# A nanobody against the helix and loops of a DUF1330 protein

The surface this nanobody covers on its target, a DUF1330 domain-containing protein from Pseudomonadota, centres on a hydrophobic patch between a helix and the neighbouring strands. Arginines border the patch, and a nearby loop presents a glutamate. None of these binders has been made or assayed, so all structures and outcomes are computed predictions.

Target sequence: MPAYVIGEVKILKPDELGAYGRMVAEAVARYGGRYLARGAEPFVFEGGPAHNVLLIEFPDGETARKWYASPEYQAAKKLREGKTNLRLCVIEP

Starting binder: QLQLVESGGGLVQAGGSMRLSCAASRNIANSFMGWHRQAPGKQRELVAKISRYSTYYADSVKGRFTISRDNTKNTVYLQMNSLKVEDTAVYYCAASTNVFEWDYWGQGTQVTVSS

The two are predicted to dock like this:
């Protein structure tokens, strides 16, 4: 059953994230994931303010967790330090 | 492939107004669209951004510049009012479906504000 990584990202330094964006996309692809949203702007019904939404589908929750722990993703994560505020989780509906 | 073509730049007196246009070669309704500028000797900076539901402006242009778009014409505009000599730069239109980077860029249009 697919697992879904959900992110809420606030961009602090909008011109400094290109290298991160490329590296995380490579890591997602390496682990069989695909983006359903790469920072989509939500329409807020309640509970604002909102941030941009990341949505990534993985083959299963084990694979999503392997991706997060991977050297590839962890290297990408260093490139966004101080440049975003990010909440990131996975669900296995 | 998305192509972006800017127009409307030129010479203007300080205090004046100018409107830039950016024509896209295909539908931009689901894209982040932005105007960037690069002054001589400076790094390129984001000036204004428009998304489906919101806009962003750099502090240096708030209250003076307005970004808008017409999705039926696949065109983005930058209305620049109360222009200052400091606004002199090459202005670039950019587009992306990805919040982390700009995928497509125009060739730029020169805006020169004389005192």
């Amino acid at each position: 059953m697919p697992a879904y990584v959900i992110g809420e990202v606030k961009i602090l330094k909008p011109d400094e994230l290109g290298a991160y964006g490329r590296m995380v996309a490579e890591a997602v692809a390496r682990y069989g994931g695909r983006y359903l949203a790469r920072g989509a702007e939500p329409f807020v019904f309640e509970g604002g303010p909102a941030h941009n939404v990341l949505l990534i589908e993985f083959p299963d929750g084990e694979t999503a967790r392997k991706w997060y722990a991977s050297p590839e993703y962890q290297a990408a994560k260093k490139l966004r330090e101080g440049k975003t505020n990010l909440r990131l989780c996975v669900i296995e509906p | 492939q998305l192509q972006l073509v800017e127009s409307g730049g030129g010479l203007v007196q300080a205090g004046g107004s100018m409107r830039l246009s950016c024509a896209a070669s295909r539908n931009i309704a689901n894209s982040f669209m932005g105007w960037h500028r690069q002054a001589p000797g400076k790094q390129r900076e984001l000036v204004a951004k428009i998304s489906r539901y919101s806009t962003y402006y750099a502090d240096s242009v708030k209250g003076r510049f307005t970004i808008s778009r017409d999705n039926t014409k696949n065109t983005v505009y930058l209305q620049m009012n109360s222009l200052k000599v400091e606004d002199t730069a090459v202005y670039y239109c950019a587009a992306s479906t990805n919040v982390f980077e700009w995928d497509y860029w125009g060739q730029g249009t020169q805006v020169t504000v004389s005192s």

Numbering is sequential along each chain, with no antibody scheme, and every edit is in the binder. Initially, CDR3 covers the hydrophobic patch, CDR2 meets the loop around target Glu41, and framework Leu46 makes a backbone hydrogen bond to target Asp15. Each variant is compared with the reference, meaning the best design so far.

## CDR3 at the helix and strands, with nearby positions

The first variant combines p.Ser31Leu and p.Glu101Asp. Binder Ser31 has no lasting target contact, while Glu101 forms a salt bridge with target Arg22. Predicted affinity goes up, and both edits enter the reference. Asp101 keeps the bridge and rests against target Gly18, binder Tyr56 gains contact with target Pro14, and Leu31 stays off the target. The shorter acid may fit the helix more closely, but either edit could be responsible.

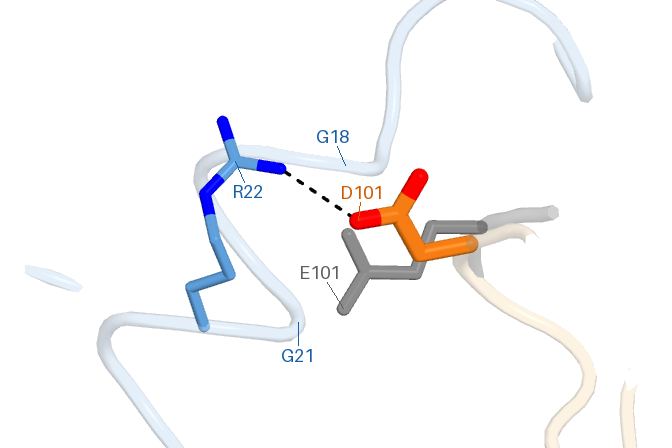
Close-up of p.Glu101Asp, with the old side chain gray, the new one orange, and target Gly18, Gly21 and Arg22 blue. In every panel, a dashed line is a polar contact in that particular model; the text follows the consensus of the predictions, so the two can differ.

Next come p.Tyr56Val and p.Asp101Gln, replacing the ring against target Pro14 and the acid beside target Gly18 and Arg22. Together they are expected to lower affinity sharply. No reliable bound arrangement emerges, so there are no new contacts to interpret or to assign the loss to either edit.

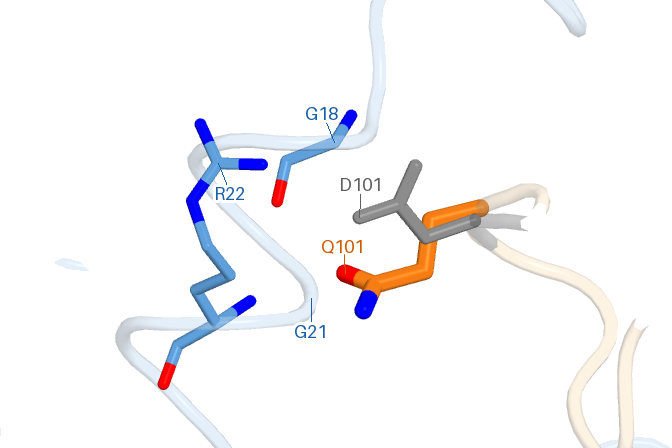
The p.Asp101Gln edit beside target Gly18, Gly21 and Arg22.

The edit p.Val99Ile enlarges a residue that touches target Ile11, Gly39 and Asn52 and shares a backbone hydrogen bond with target Arg38. In its presence, modelled binding appears diminished. Ile99 keeps those contacts, but binder Leu46 loses its packing against target Pro14. The extra bulk may shift how the nanobody sits.

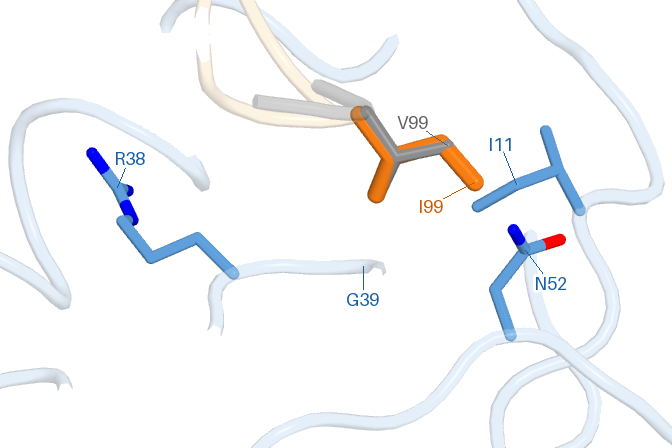
The p.Val99Ile edit among target Ile11, Arg38, Gly39 and Asn52.

The pair p.Leu31Asn and p.Ser96Ala changes CDR1 and CDR3 residues that have no persistent target contact. The prediction classes this variant as affinity-reducing. Neither new residue engages the target, so the contacts do not explain the result.

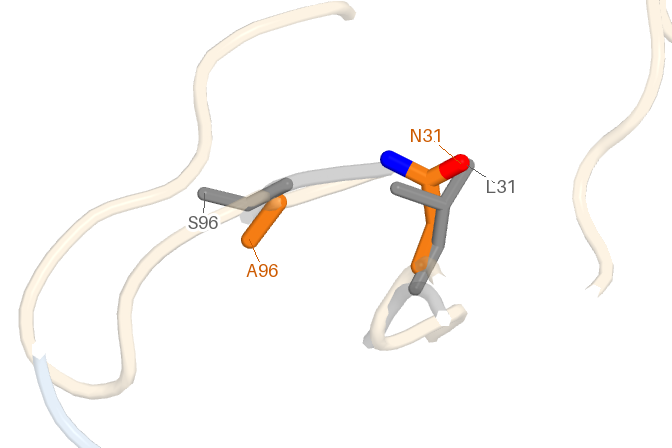
The p.Leu31Asn and p.Ser96Ala edits, with no target residue near enough to draw.

## The glutamate loop and the hydrophobic patch

In CDR2, p.Ser51Gly removes a hydroxyl that hydrogen-bonds to target Glu41. With this edit, the binder is predicted to hold the target more firmly, and Gly51 joins the reference. Glycine only grazes Glu41, but binder Phe32 now lies against that glutamate. The added room or backbone freedom may allow packing worth more than an exposed hydrogen bond, for which water competes.

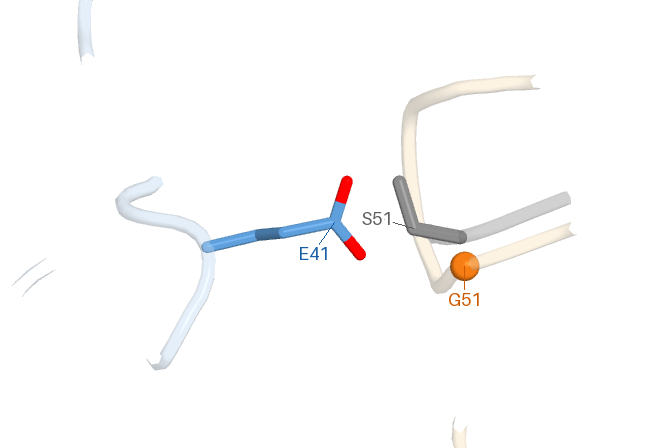
The p.Ser51Gly edit next to target Glu41.

Nearby, p.Ser54Thr alters a residue that hydrogen-bonds to target Glu41 through both backbone and side chain. Predicted affinity stays about the same, and the reference keeps serine. Threonine preserves both interactions, which suggests that its hydroxyl does the same job and its methyl adds little.

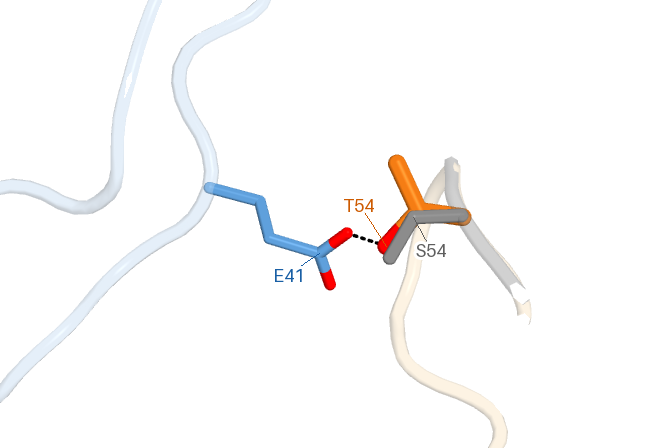
The p.Ser54Thr edit next to target Glu41.

Another variant pairs p.Phe100Asn with p.Asp101Leu. Binder Phe100 nestles among target Val9, Ile11, Leu17, Tyr20, Gly21 and Leu54, its backbone bonded to that of target Gly18, while Asp101 pairs with target Arg22. These edits are expected to lower affinity greatly. The complex cannot be modelled with confidence. A small polar amide is plausibly a poor match for the hydrophobic patch, though this variant alone cannot separate the edits.

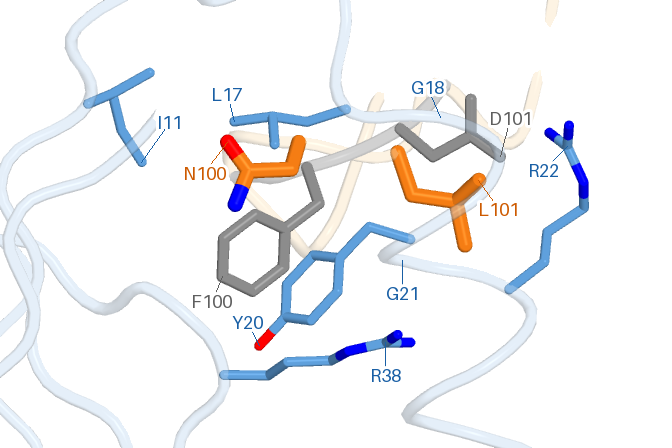
The p.Phe100Asn and p.Asp101Leu edits with target Ile11, Leu17, Gly18, Tyr20, Gly21, Arg22 and Arg38.

The edits p.Tyr53Arg and p.Thr97Asp replace a ring lying across target Glu41, Pro42 and Phe43 and a threonine that brushes target Arg38. In their presence, computed binding appears enhanced, and both are carried forward. Binder Arg53 touches Phe43 and hydrogen-bonds to Glu41 through its backbone, while its side chain bonds to that glutamate's backbone. Binder Asp97 still only brushes Arg38. The new side-chain bond could help, as could an acid near Arg38, but neither edit is tested alone.

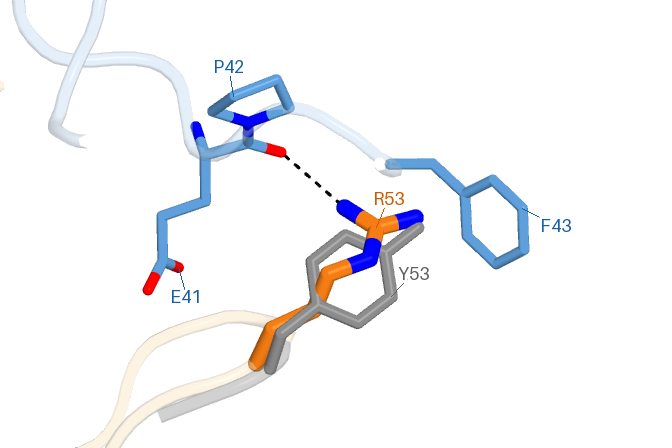
The p.Tyr53Arg edit against target Glu41, Pro42 and Phe43.

Next door, p.Arg52Lys changes a binder residue whose backbone hydrogen-bonds to target Glu41. The predicted effect is roughly affinity-neutral, and arginine stays. Lysine keeps the charge and the bond, as seems reasonable for a contact made by the main chain.

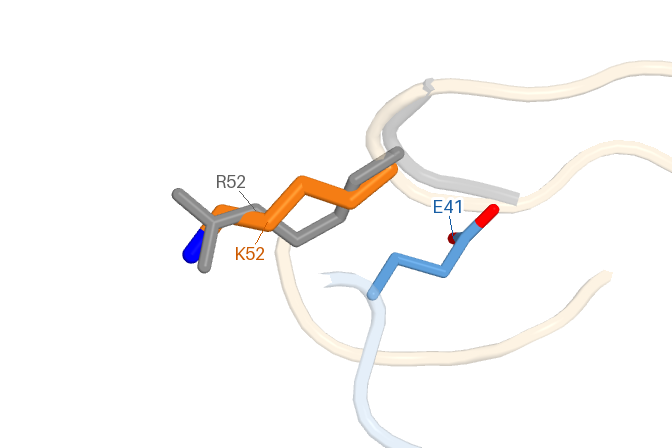
The p.Arg52Lys edit beside target Glu41.

The combination of p.Tyr56Phe and p.Val99Met alters the ring on target Pro14 and the valine against target Ile11, Arg38 and Gly39. With both, the binder is predicted to hold the target far less firmly. Phe56 still meets Pro14, and Met99 additionally reaches target Val9 and Asn52, while binder Phe100 gains target Arg38. However, binder Leu46 loses its packing on target Pro14 and its bond to Asp15, and binder Ser54 loses its backbone bond to target Glu41. As with isoleucine, extra bulk at 99 may unseat distant contacts, although the missing tyrosine hydroxyl could also matter.

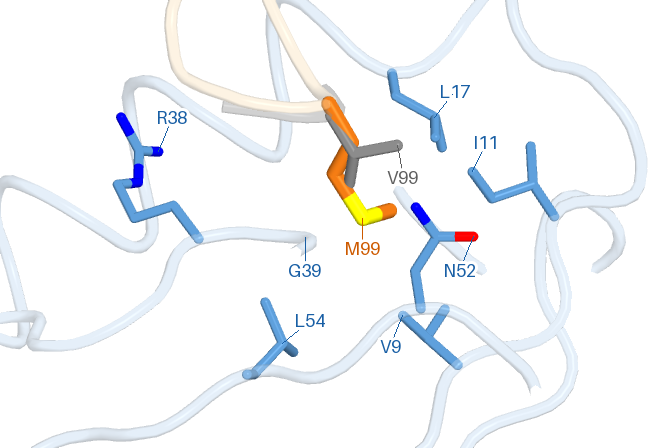
The p.Val99Met edit among target Val9, Ile11, Leu17, Arg38, Gly39, Asn52 and Leu54.

With p.Phe100Leu and p.Asp101Trp, the ring in the hydrophobic patch and the acid facing target Arg22 both change. Predicted affinity goes down steeply. Leu100 touches target Leu17, Tyr20 and Gly21 but loses the strand residues Val9, Ile11 and Leu54, along with the backbone bond to Gly18. Trp101 spreads over target Gly21, Arg22, Ala25 and Arg38 without a salt bridge. Broader contact at the rim apparently cannot replace what is lost.

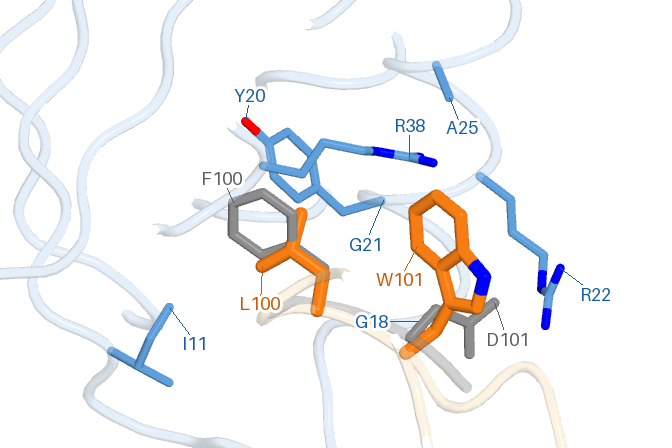
The p.Phe100Leu and p.Asp101Trp edits with target Ile11, Gly18, Tyr20, Gly21, Arg22, Ala25 and Arg38.

Back in CDR2, p.Ser54Gly removes a side chain that hydrogen-bonds to target Glu41. This edit is expected to lower affinity. Only the backbone bond remains. Since threonine is tolerated here, the hydroxyl probably contributes, though glycine's flexibility may carry its own cost.

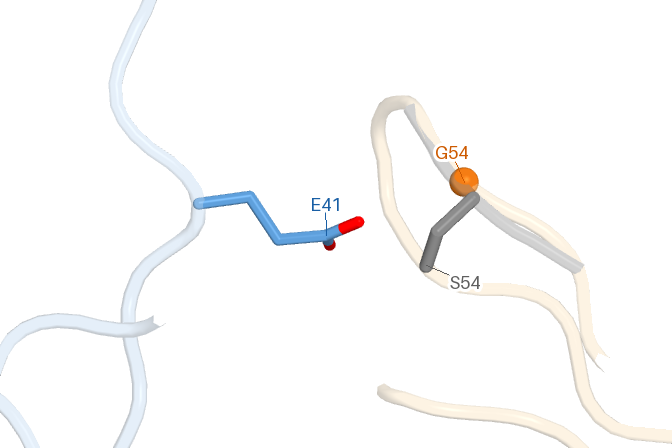
The p.Ser54Gly edit beside target Glu41.

## The arginine rim and the glutamate loop

The edits p.Arg53Tyr and p.Asp101Glu restore starting residues at positions now touching target Glu41 and Phe43, and target Gly18 and Arg22, respectively. In their presence, modelled binding appears greatly diminished. Tyr53 lies along the loop again but lacks arginine's side-chain hydrogen bond. Glu101 leaves Gly18 and forms its salt bridge with target Arg38 instead of Arg22. Either change may contribute, and the second shows how an acid's length can alter its partner.

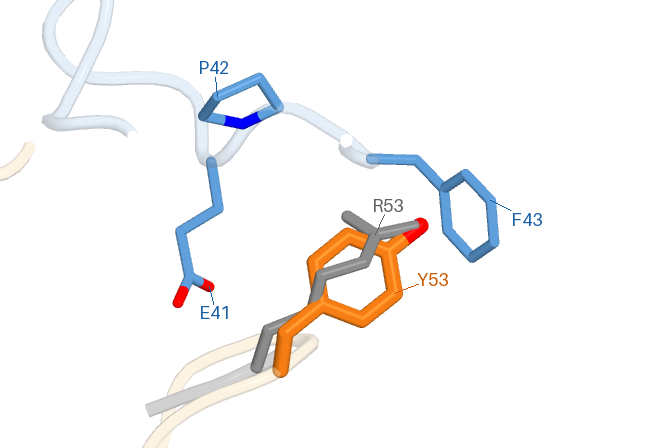
The p.Arg53Tyr edit against target Glu41, Pro42 and Phe43.

In the variant with p.Arg52Thr and p.Asp101Lys, the outgoing residues supply a backbone bond to target Glu41 and the bridge to target Arg22. The prediction classes it as strongly affinity-reducing. Thr52 adds a side-chain bond to Glu41, while Lys101 touches target Gly21 and Arg22 and brings positive charge close to Arg38. Binder Ser54 and Phe100 lose their backbone bonds to the target. Charge repulsion is a plausible cause, though the lysine is not tested alone.

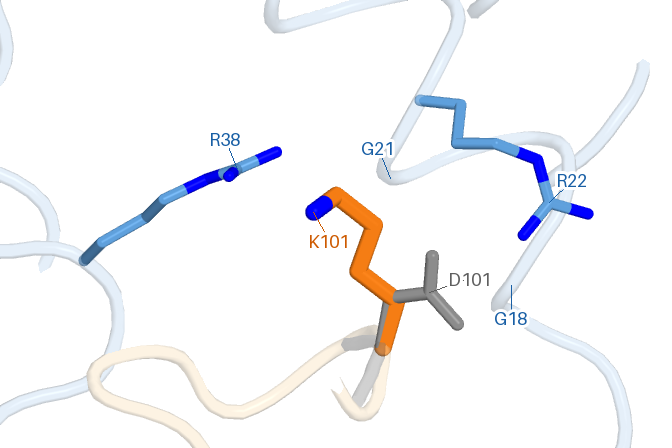
The p.Asp101Lys edit near target Gly18, Gly21, Arg22 and Arg38.

The pair p.Phe32Gln and p.Asp97Arg replaces the CDR1 ring against target Glu41 and the acid that skims target Arg38. With these edits, the binder is expected to hold the target less firmly. Gln32 makes no stable contact, and Arg97 still skims Arg38. Binder Arg53 gains a bond to the backbone of target Pro14's distant counterpart in the glutamate loop, Pro42, but binder Leu46 leaves Pro14 and binder Ser54 loses its backbone bond to Glu41. Lost ring packing and like charges near Arg38 are both possible causes.

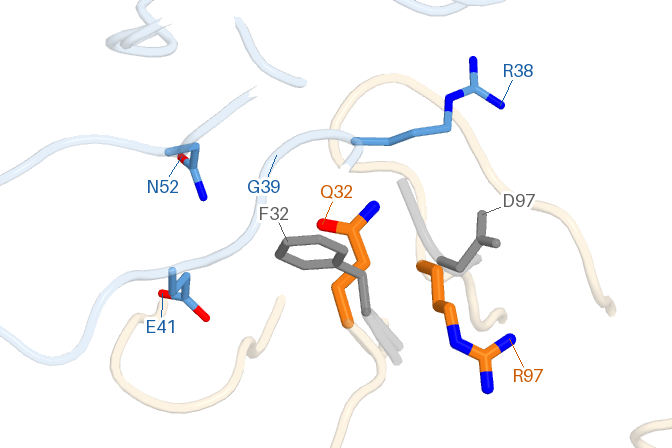
The p.Phe32Gln and p.Asp97Arg edits with target Arg38, Gly39, Glu41 and Asn52.

On its own, p.Phe32Lys swaps that same ring against target Glu41 for a flexible, positively charged side chain. Predicted affinity goes down. Lys32 forms no salt bridge or other lasting target contact, which suggests that this position offers useful packing but poor geometry for an ion pair.

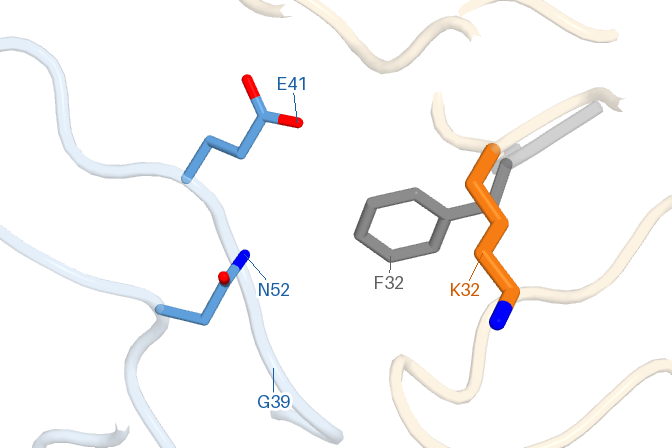
The p.Phe32Lys edit near target Gly39, Glu41 and Asn52.

## CDR3 along the helix

The single edit p.Phe100Met replaces the ring spanning the target's helix and strands. It is expected to lower affinity substantially. Met100 retains target Leu17, Tyr20 and Gly21 and the backbone bond to Gly18, but misses Val9, Ile11 and Leu54. Binder Leu46 also loses target Pro14. Hydrophobicity alone seems insufficient, since methionine, like leucine, fails to reach the strands.

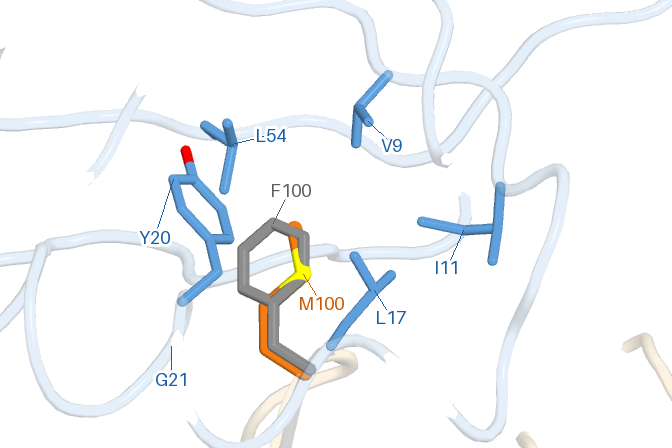
The p.Phe100Met edit among target Val9, Ile11, Leu17, Tyr20, Gly21 and Leu54.

By itself, p.Asp101Leu removes the acid that touches target Gly18 and pairs with Arg22. In its presence, computed binding appears essentially unaffected, and the reference keeps aspartate. Leu101 lies against target Gly21 and Arg22, so nonpolar packing may compensate for the salt bridge. This points to p.Phe100Asn as the likely main cause of the earlier loss when the two were combined.

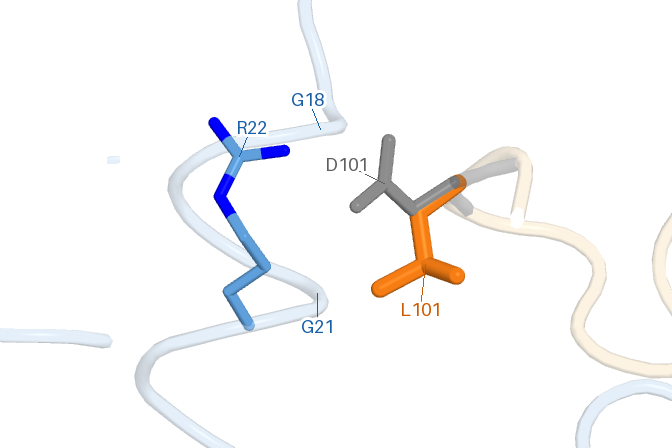
The p.Asp101Leu edit beside target Gly18, Gly21 and Arg22.

## The interface as a whole

The best design carries p.Ser31Leu, p.Ser51Gly, p.Tyr53Arg, p.Thr97Asp and p.Glu101Asp. Its predicted binding is far better than that of the starting binder, and its interface is modelled with confidence.

Final binder: QLQLVESGGGLVQAGGSMRLSCAASRNIANLFMGWHRQAPGKQRELVAKIGRRSTYYADSVKGRFTISRDNTKNTVYLQMNSLKVEDTAVYYCAASDNVFDWDYWGQGTQVTVSS

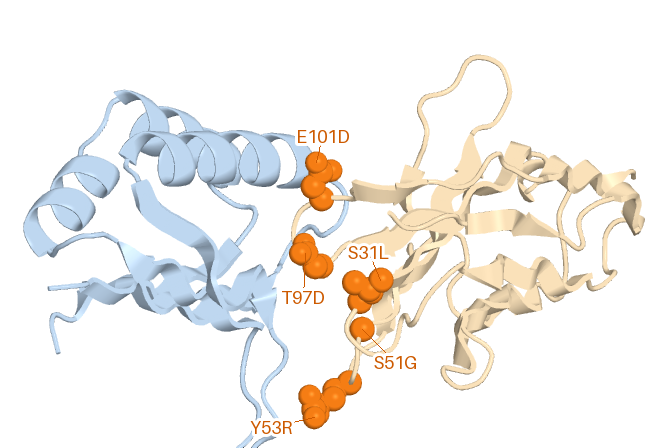
The whole final complex, with the target pale blue, the binder pale orange and side chains that differ from the start as orange spheres.

In the binder's CDR3, the predictions favor phenylalanine at 100, bridging the target's helix and strands, and a compact valine at 99. Position 101 accepts aspartate or leucine, so its salt bridge appears replaceable. Variants with glutamine, tryptophan, lysine or glutamate there fare much worse, though always alongside another edit.

Around target Glu41, they favor a binder with a phenyl ring at 32, glycine at 51, a backbone bond from arginine or lysine at 52, and a hydroxyl at 54. Binder Leu31, Arg53 and Asp97 are supported only as members of paired edits. The things to avoid are replacing the rings at 32 and 100, enlarging 99, and probably placing positive charge near target Arg38 or disturbing the edge where binder Leu46 and Tyr56 meet target Pro14.